The target is a DinB-like domain-containing protein from Comamonadaceae.

Target sequence: MPDPQGGGGHHNARMTERATFGITALRYAGAHIVEAMMGLVDAAHARWDVLPAPTRVNEVVDHLVEGDTVITLFPDEDGGWAPGPEVKVDVLAEGVETLALAEESPGRRLHDLPRF

Starting minibinder sequence: QSIAERLQSPAFQRRVQAHRGDLQRAAEIFREAGSDEETLRALREEGGFSPETLASYERSLRRRMQ

The predicted pose of the binder on its target:
Amino acid sequence: MPDPQGGGGHHNARMTERATFGITALRYAGAHIVEAMMGLVDAAHARWDVLPAPTRVNEVVDHLVEGDTVITLFPDEDGGWAPGPEVKVDVLAEGVETLALAEESPGRRLHDLPRF
Amino acid sequence: QSIAERLQSPAFQRRVQAHRGDLQRAAEIFREAGSDEETLRALREEGGFSPETLASYERSLRRRMQ
């Protein structure tokens, strides 16, 4: 019987490349963010590698904890997108993890993103 | 240079702007449908999404429905 492969972590996988995601909208249940419309950005080719799709907040948090970059993208008046602040993990009572922005300004707050 | 600054480039803005309407239409469908199956049906019936776009959403939604 073949043995399962023993340990051996991927100690430096995070050091070689970080992914960049973009959030274009949020879904709420009451006052709590439950999902984000999030996609994978290819900044070098100015396109989406993965189109924004509903992503559970815990999955967004997992990416942030692993060192990936998550930015916001706000709609602008010309039908395009304006890059917004980076997203960070915020920890609420009892250790509940949610999303916040690293920096906020009028019109560029987390709750200013469209809802879905 | 920050990622936000890189994404303000004219090339990125042109490509993202070309897709914004499609992404907004899809987000509205995601909001209005009651289930992932209804969402897939609505995306297909919308029309105007490219086959590649539909395939991307289908993969994402089917992963959720496992």

None of these binders has been made or tested; all structures and binding effects are computed predictions.

## Positions 16 and 30

Problem: With the starting design as the reference, what do the binder mutations p.Val16Ile, in a loop, and p.Phe30Lys, in helix 3, do together?

Solution: The pair is predicted to weaken binding, and the variant has no reliable placement on the target. In the reference, Val16 touches target Trp81, while Phe30 rests on target Met37 and Pro54 and hydrogen-bonds through its backbone to target Arg27. Lysine may suit that greasy patch poorly, but this variant cannot separate the two mutations.

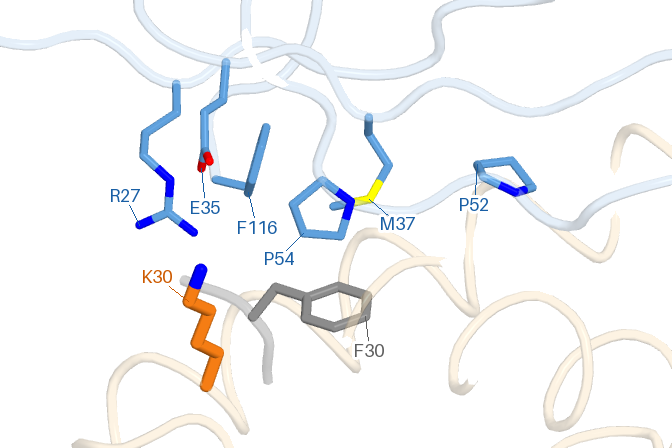
p.Phe30Lys near target Arg27, Met37 and Pro54, overlaid on the reference pose, with the old side chain gray, the new one orange and target residues blue. Throughout, dashed lines are the polar contacts of just the one model drawn; a bond that most other predictions lack is treated as absent in the text.

## Methionine at 12

Problem: How does p.Phe12Met, in helix 2, affect the binder?

Solution: It is predicted to weaken binding, leaving the complex uncertain. Phe12 lies against target Val41 and Ala46. Methionine is also hydrophobic, so the flat, rigid shape of the ring probably matters as well.

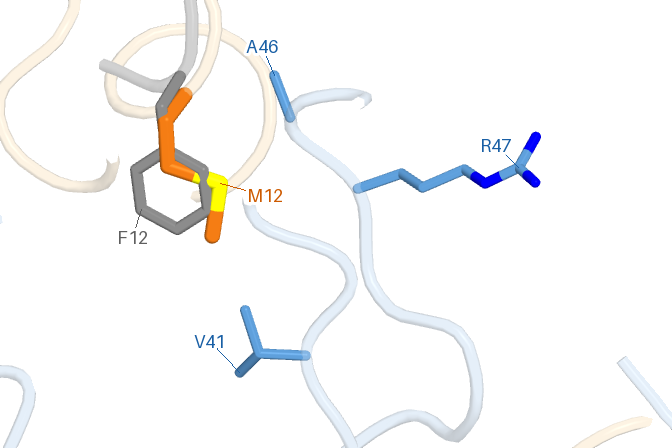
p.Phe12Met beside target Val41, Ala46 and Arg47.

## Positions 31 and 57

Problem: What follows from combining p.Arg31Ser in helix 3 with p.Tyr57Phe in helix 5?

Solution: Predicted binding is about the same, so the reference stays. Ser31 still touches target Phe116, Phe57 still meets target Leu51, and binder Ile3 picks up target Thr20. Neither the arginine's charge nor the tyrosine's hydroxyl appears essential.

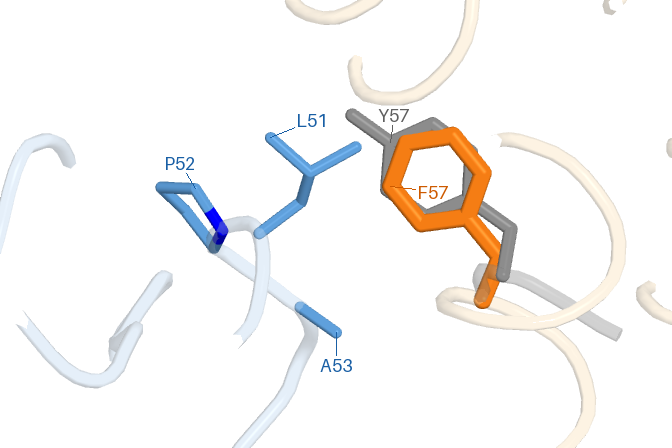
p.Tyr57Phe beside target Leu51, Pro52 and Ala53.

## Tyrosine at 31

Problem: What does p.Arg31Tyr do by itself?

Solution: This mutation is predicted to weaken binding, and no dependable pose emerges. Arg31 lies against Phe116, the target's last residue. Since serine was tolerated in the previous variant, the trouble may be fitting a bulky, rigid ring here.

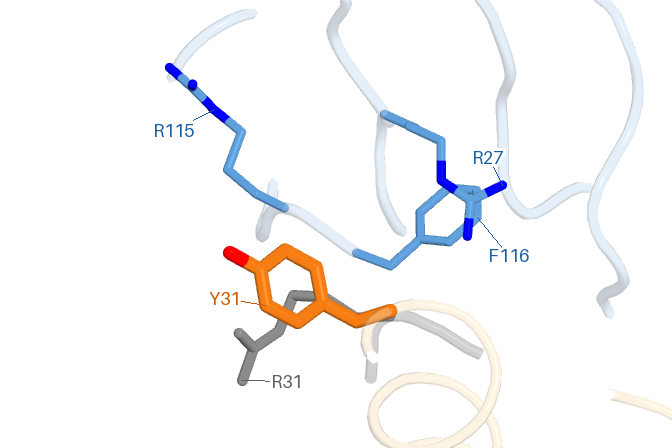
p.Arg31Tyr near target Arg27, Arg115 and Phe116.

## Tyrosines at 12 and 31

Problem: How does the binder fare with both p.Phe12Tyr and p.Arg31Tyr?

Solution: The combination is predicted to weaken binding, with the binder's position unresolved. Tyr12 would bring a polar hydroxyl toward the nonpolar Val41 and Ala46 of the target. However, Tyr31 is unfavorable alone, so the hydroxyl's effect remains unknown.

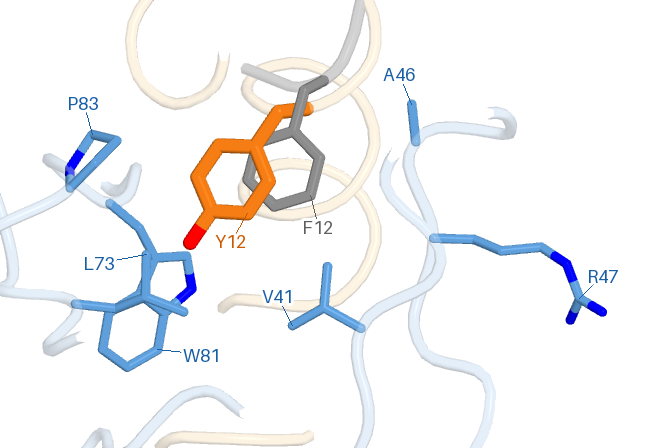
p.Phe12Tyr overlaid on the reference pose, near target Val41, Ala46 and Trp81.

## Asparagine at 30

Problem: What is the effect of p.Phe30Asn?

Solution: Asparagine is predicted to weaken binding, and the model cannot place the variant with confidence. A small polar amide is probably poor cover for target Met37 and Pro54. The backbone hydrogen bond to target Arg27 needs no particular side chain, but the ring may help hold it in position.

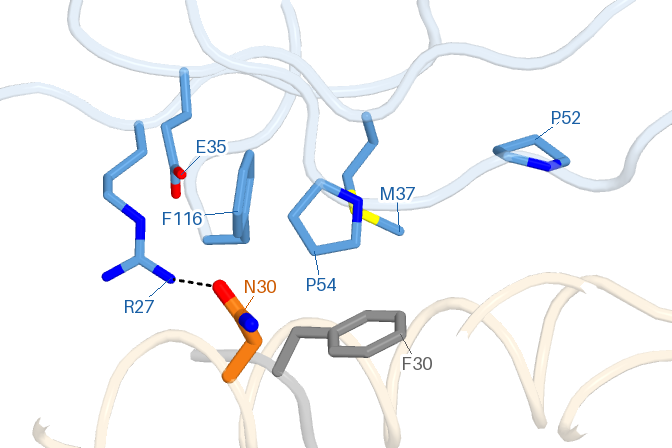
p.Phe30Asn near target Arg27, Met37 and Pro54.

## Positions 12 and 31

Problem: What happens when p.Phe12Ile accompanies p.Arg31Gln?

Solution: Together they are predicted to weaken binding, and the pose is uncertain. Branched isoleucine may not reproduce the ring's fit against target Val41 and Ala46, which would agree with the methionine result. Gln31 also alters the side chain facing target Phe116, so either could be responsible.

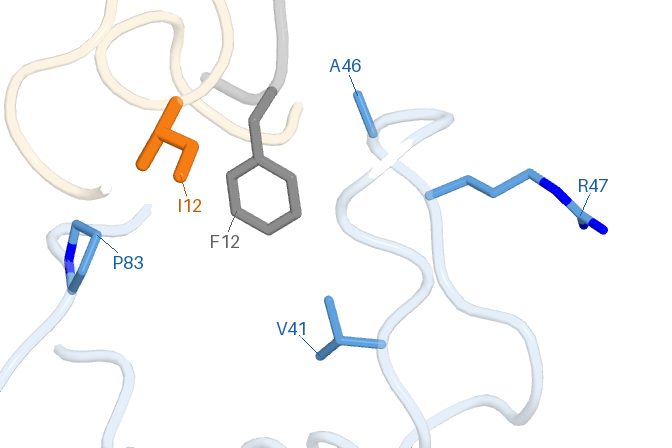
p.Phe12Ile overlaid on the reference pose, near target Val41, Ala46 and Arg47.

## Positions 24 and 64

Problem: How do p.Gln24Tyr in helix 3 and p.Arg64Met in helix 5 change things?

Solution: This variant is predicted to weaken binding and yields no trustworthy complex. Gln24 has no consistent target partner, whereas Arg64 forms a salt bridge with target Glu35, despite sitting near the positive target Arg56. Neutral methionine cannot form that bridge, a plausible cost, though Tyr24 may contribute.

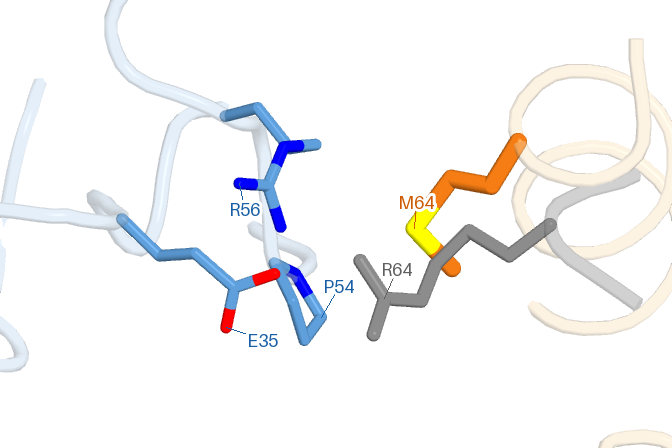
p.Arg64Met near target Glu35, Pro54 and Arg56.

## Isoleucine at 16

Problem: What does p.Val16Ile do alone?

Solution: It is predicted to strengthen binding, and the variant becomes the reference. Ile16 keeps the contact with target Trp81 and also reaches target Trp48, its extra carbon presumably filling space by the rings. The gain comes despite binder Ile3 leaving target Ile71 and binder Gln17 losing its hydrogen bond to the backbone of target Asp78. This points to Lys30 as the liability in the first variant.

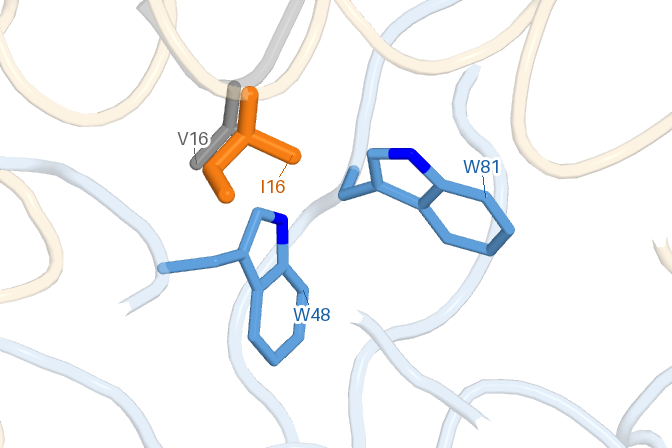
p.Val16Ile with target Trp48 and Trp81.

## Lysine at 17, isoleucine at 20

Problem: On the Ile16 reference, what comes of p.Gln17Lys in the loop and p.Arg20Ile in helix 3?

Solution: The two are predicted to weaken binding. Lys17 keeps glutamine's contact with target Gly80, adds target Gly79 and hydrogen-bonds to the backbone of target Asp78. Ile20 still touches target Gly79 and Trp81, but loses arginine's contact with target Pro75 and its hydrogen bonds to the backbone of target Asp76, Gly79 and Gly80. Those losses likely outweigh the gains.

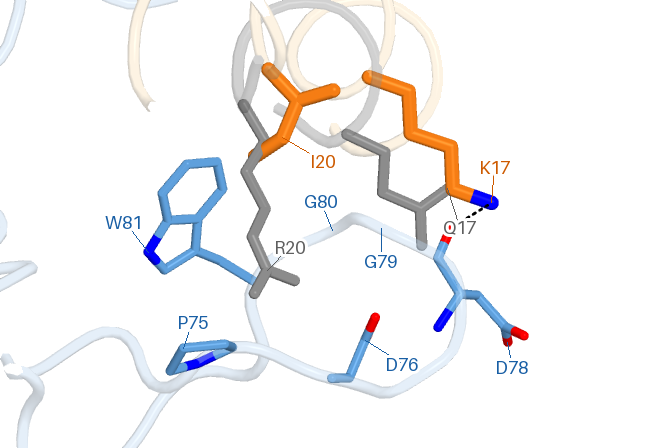
p.Arg20Ile and p.Gln17Lys along target Asp76, Asp78, Gly79, Gly80 and Trp81.

## Asparagines at 17 and 20

Problem: What about p.Gln17Asn with p.Arg20Asn?

Solution: These substitutions are predicted to weaken binding. Both asparagines hydrogen-bond to target Trp81, and Asn20 retains a bond to the backbone of target Gly79, but it no longer reaches target Pro75 or Asp76. Elsewhere, binder Ile16 loses target Trp81, and binder Arg64 loses a hydrogen bond to the backbone of target Pro54. New polar contacts apparently fail to compensate.

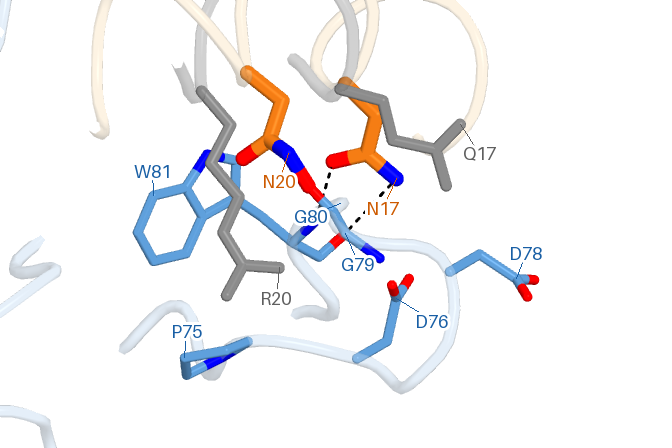
p.Arg20Asn and p.Gln17Asn near target Asp76, Gly79, Gly80 and Trp81.

## Glutamine at 20

Problem: How does p.Arg20Gln perform as a single mutation?

Solution: Glutamine is predicted to weaken binding. It touches target Gly79 and Trp81 but makes none of arginine's hydrogen bonds. Binder Ser56 also comes away from target Leu51, and binder Arg64 again loses its bond to target Pro54. All the replacements at 20 suggest that arginine's reach and hydrogen-bond donors suit this glycine-rich stretch of exposed backbone.

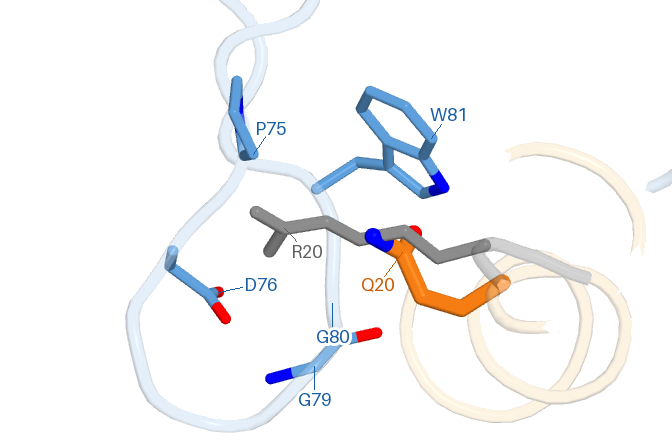
p.Arg20Gln beside target Pro75, Asp76, Gly79, Gly80 and Trp81.

## Positions 7 and 60

Problem: What is the result of p.Leu7Val in helix 1 plus p.Ser60Leu in helix 5?

Solution: The pairing is predicted to weaken binding, with no convincing docked arrangement. Leu7 contacts target Ala43, Ile71 and Pro83, while Ser60 only grazes target Val50 and Ala53. Valine is shorter and less suited to helices than leucine, which may explain the result, but neither mutation is isolated.

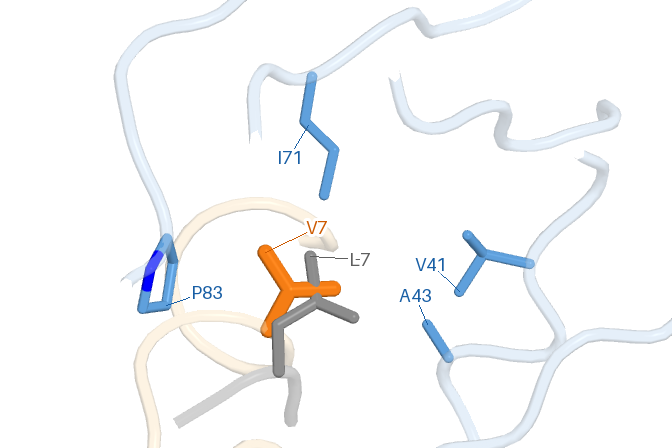
p.Leu7Val near target Ala43, Ile71 and Pro83.

## Tryptophan at 13

Problem: What does p.Gln13Trp, in helix 2, do?

Solution: It is predicted to strengthen binding greatly, making this variant the reference. Gln13 only skims target Trp81, Ala82 and Pro83. Trp13 nestles against target Val41, Trp48, Ile71, Leu73 and Pro83, a hydrophobic pocket that its broad ring seems to fill.

Around it, binder Arg6 gains a hydrogen bond to the backbone of target Ala43, binder Leu7 shifts from target Ile71 to Thr20, and binder Arg63 forms a salt bridge with target Glu59. Binder Arg20 lets go of target Pro75 and Asp76.

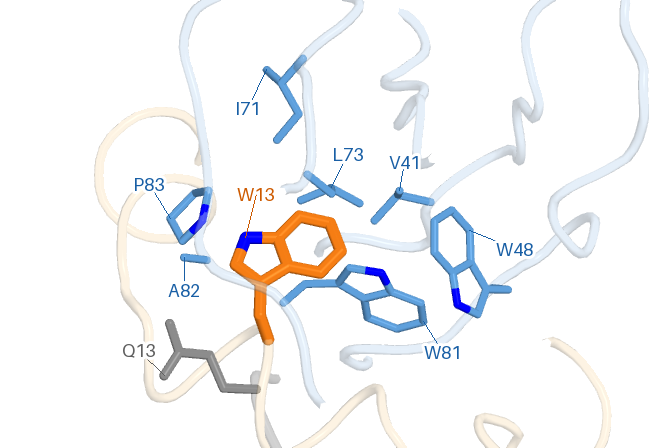
p.Gln13Trp among target Val41, Trp48, Ile71, Leu73 and Pro83.

## Positions 3 and 27

Problem: With Trp13 in place, what do p.Ile3Glu in helix 1 and p.Ala27Leu in helix 3 bring?

Solution: They are predicted to strengthen binding, and both carry forward. Glu3 settles against target Ala43, which Ile3 only brushed. Leu27 reaches target Phe116, giving a hydrophobic contact where alanine had no stable partner. Binder Gln8 gains a hydrogen bond to the backbone of target Gly84, while binder Phe30 loses target Ala53 and the Arg63 salt bridge disappears. Either mutation could account for the gain.

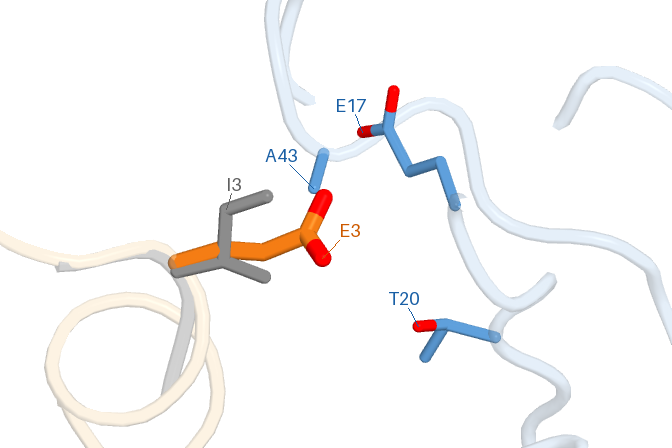
p.Ile3Glu near target Glu17, Thr20 and Ala43.

## Positions 10 and 64

Problem: How does the new reference respond to p.Pro10Ala in helix 2 and p.Arg64His?

Solution: The variant is predicted to weaken binding severely and has no reliable pose. Arg64 pairs with target Glu35, and both touches and hydrogen-bonds to target Pro54. Shorter, mostly neutral histidine is unlikely to do the same. Pro10 scarcely meets target Pro83, but its rigidity may shape the start of helix 2, so the cause remains open.

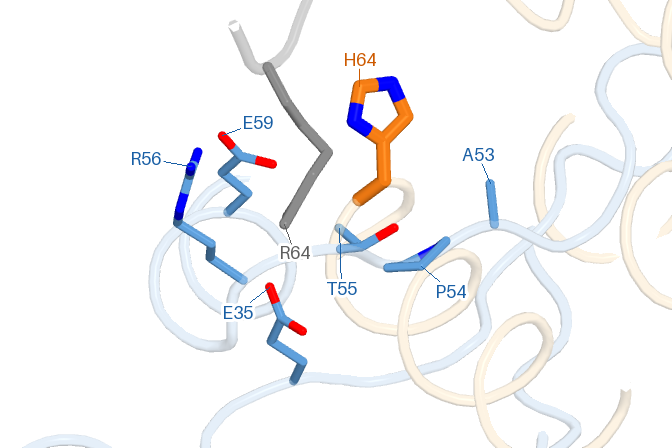
p.Arg64His overlaid on the reference pose, near target Glu35, Pro54 and Arg56.

## Tyrosine at 60

Problem: What does p.Ser60Tyr change?

Solution: Predicted binding is essentially unchanged, and the reference stands. Unlike the marginal serine, Tyr60 presses on target Ala53 and Pro54 and hydrogen-bonds to the latter's backbone. Binder Tyr57 also gains a bond to the backbone of target Pro52. But binder Arg64 loses its salt bridge, Ser56 its bond to target Leu51, and Arg20 its packing against target Gly79. Gains and losses seem to cancel.

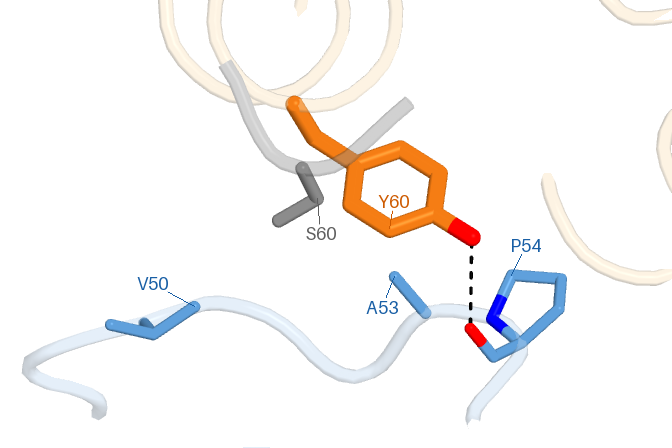
p.Ser60Tyr beside target Val50, Ala53 and Pro54.

## Positions 9 and 16

Problem: What happens with the loop mutations p.Ser9Asp and p.Ile16Val, the latter restoring the starting residue?

Solution: This pair is predicted to strengthen binding and becomes the reference. The contacts do not explain why: Asp9, like serine, only brushes target Pro83, and Val16, like isoleucine, meets target Ala46, Arg47 and Trp48. Aspartate might stabilize the start of helix 2, or Trp13 might have made the larger isoleucine unnecessary, but neither idea is tested separately.

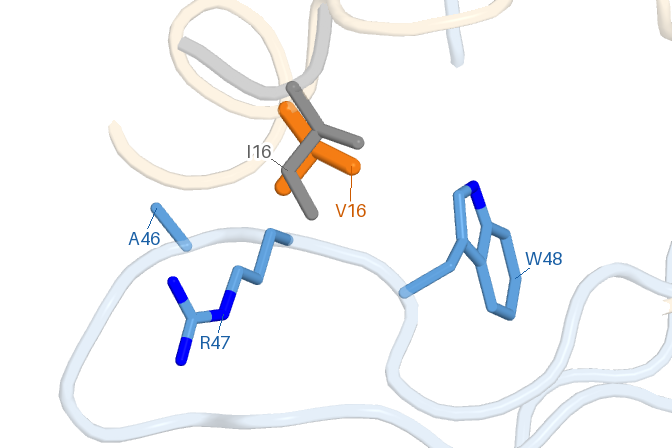
p.Ile16Val beside target Ala46, Arg47 and Trp48.

## Arginine at 13

Problem: What is the effect of p.Trp13Arg?

Solution: Arginine is predicted to weaken binding sharply, so the reference keeps Trp13. Arg13 makes no lasting contact, giving up target Val41, Trp48, Ile71, Leu73 and Pro83. Binder Glu3 and Arg6 also lose target Ala43, and binder Leu7 loses target Thr20. The pocket appears to need nonpolar bulk, and filling it may steady helix 1 too.

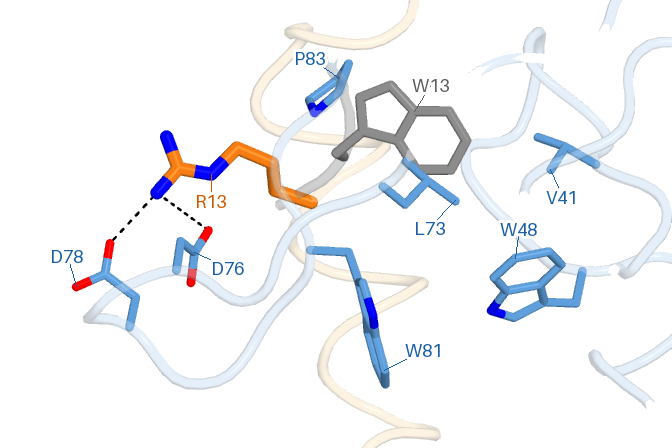
p.Trp13Arg near target Val41, Trp48, Leu73 and Pro83.

## What this target wants

The best design carries p.Ile3Glu, p.Ser9Asp, p.Gln13Trp and p.Ala27Leu. It is predicted to bind far more strongly than the start, with a confidently modelled interface.

Final sequence: QSEAERLQDPAFWRRVQAHRGDLQRALEIFREAGSDEETLRALREEGGFSPETLASYERSLRRRMQ

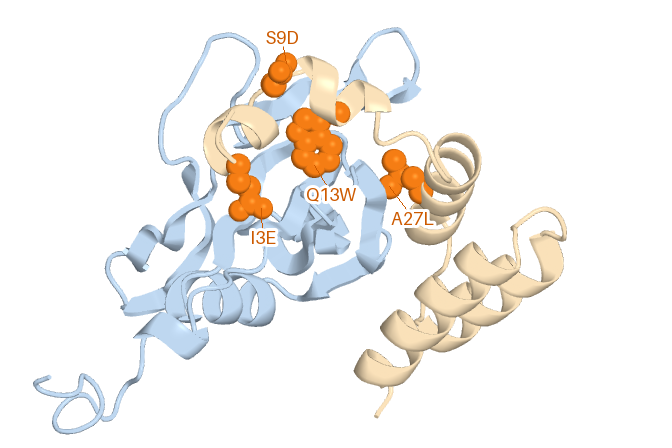
The final complex, with the target pale blue, the binder pale orange and side chains that differ from the start as orange spheres.

Above all, the predictions favor tryptophan at binder position 13, in the pocket formed by target Val41, Trp48, Ile71, Leu73 and Pro83. They also favor phenylalanine at 12, against target Val41 and Ala46, and at 30, over target Met37 and Pro54. A branched hydrophobic residue suits 16, beside target Trp48, with the choice of valine or isoleucine possibly depending on its neighbors.

Arginine is preferred at binder position 20, along target Gly79 and Gly80, although its earlier hydrogen bonds are absent from the final model. Other support comes only from combined mutations: arginine at 64 facing target Glu35, leucine at 7, leucine at 27 against target Met37 and Phe116, and acidic residues at 3 and 9. Positions 57 and 60 allow some variation.

The predictions argue against polar or charged side chains at 13 and 30, methionine at 12, shorter residues at 20 and tyrosine at 31. They also give little reward for new contacts that come at the expense of existing ones.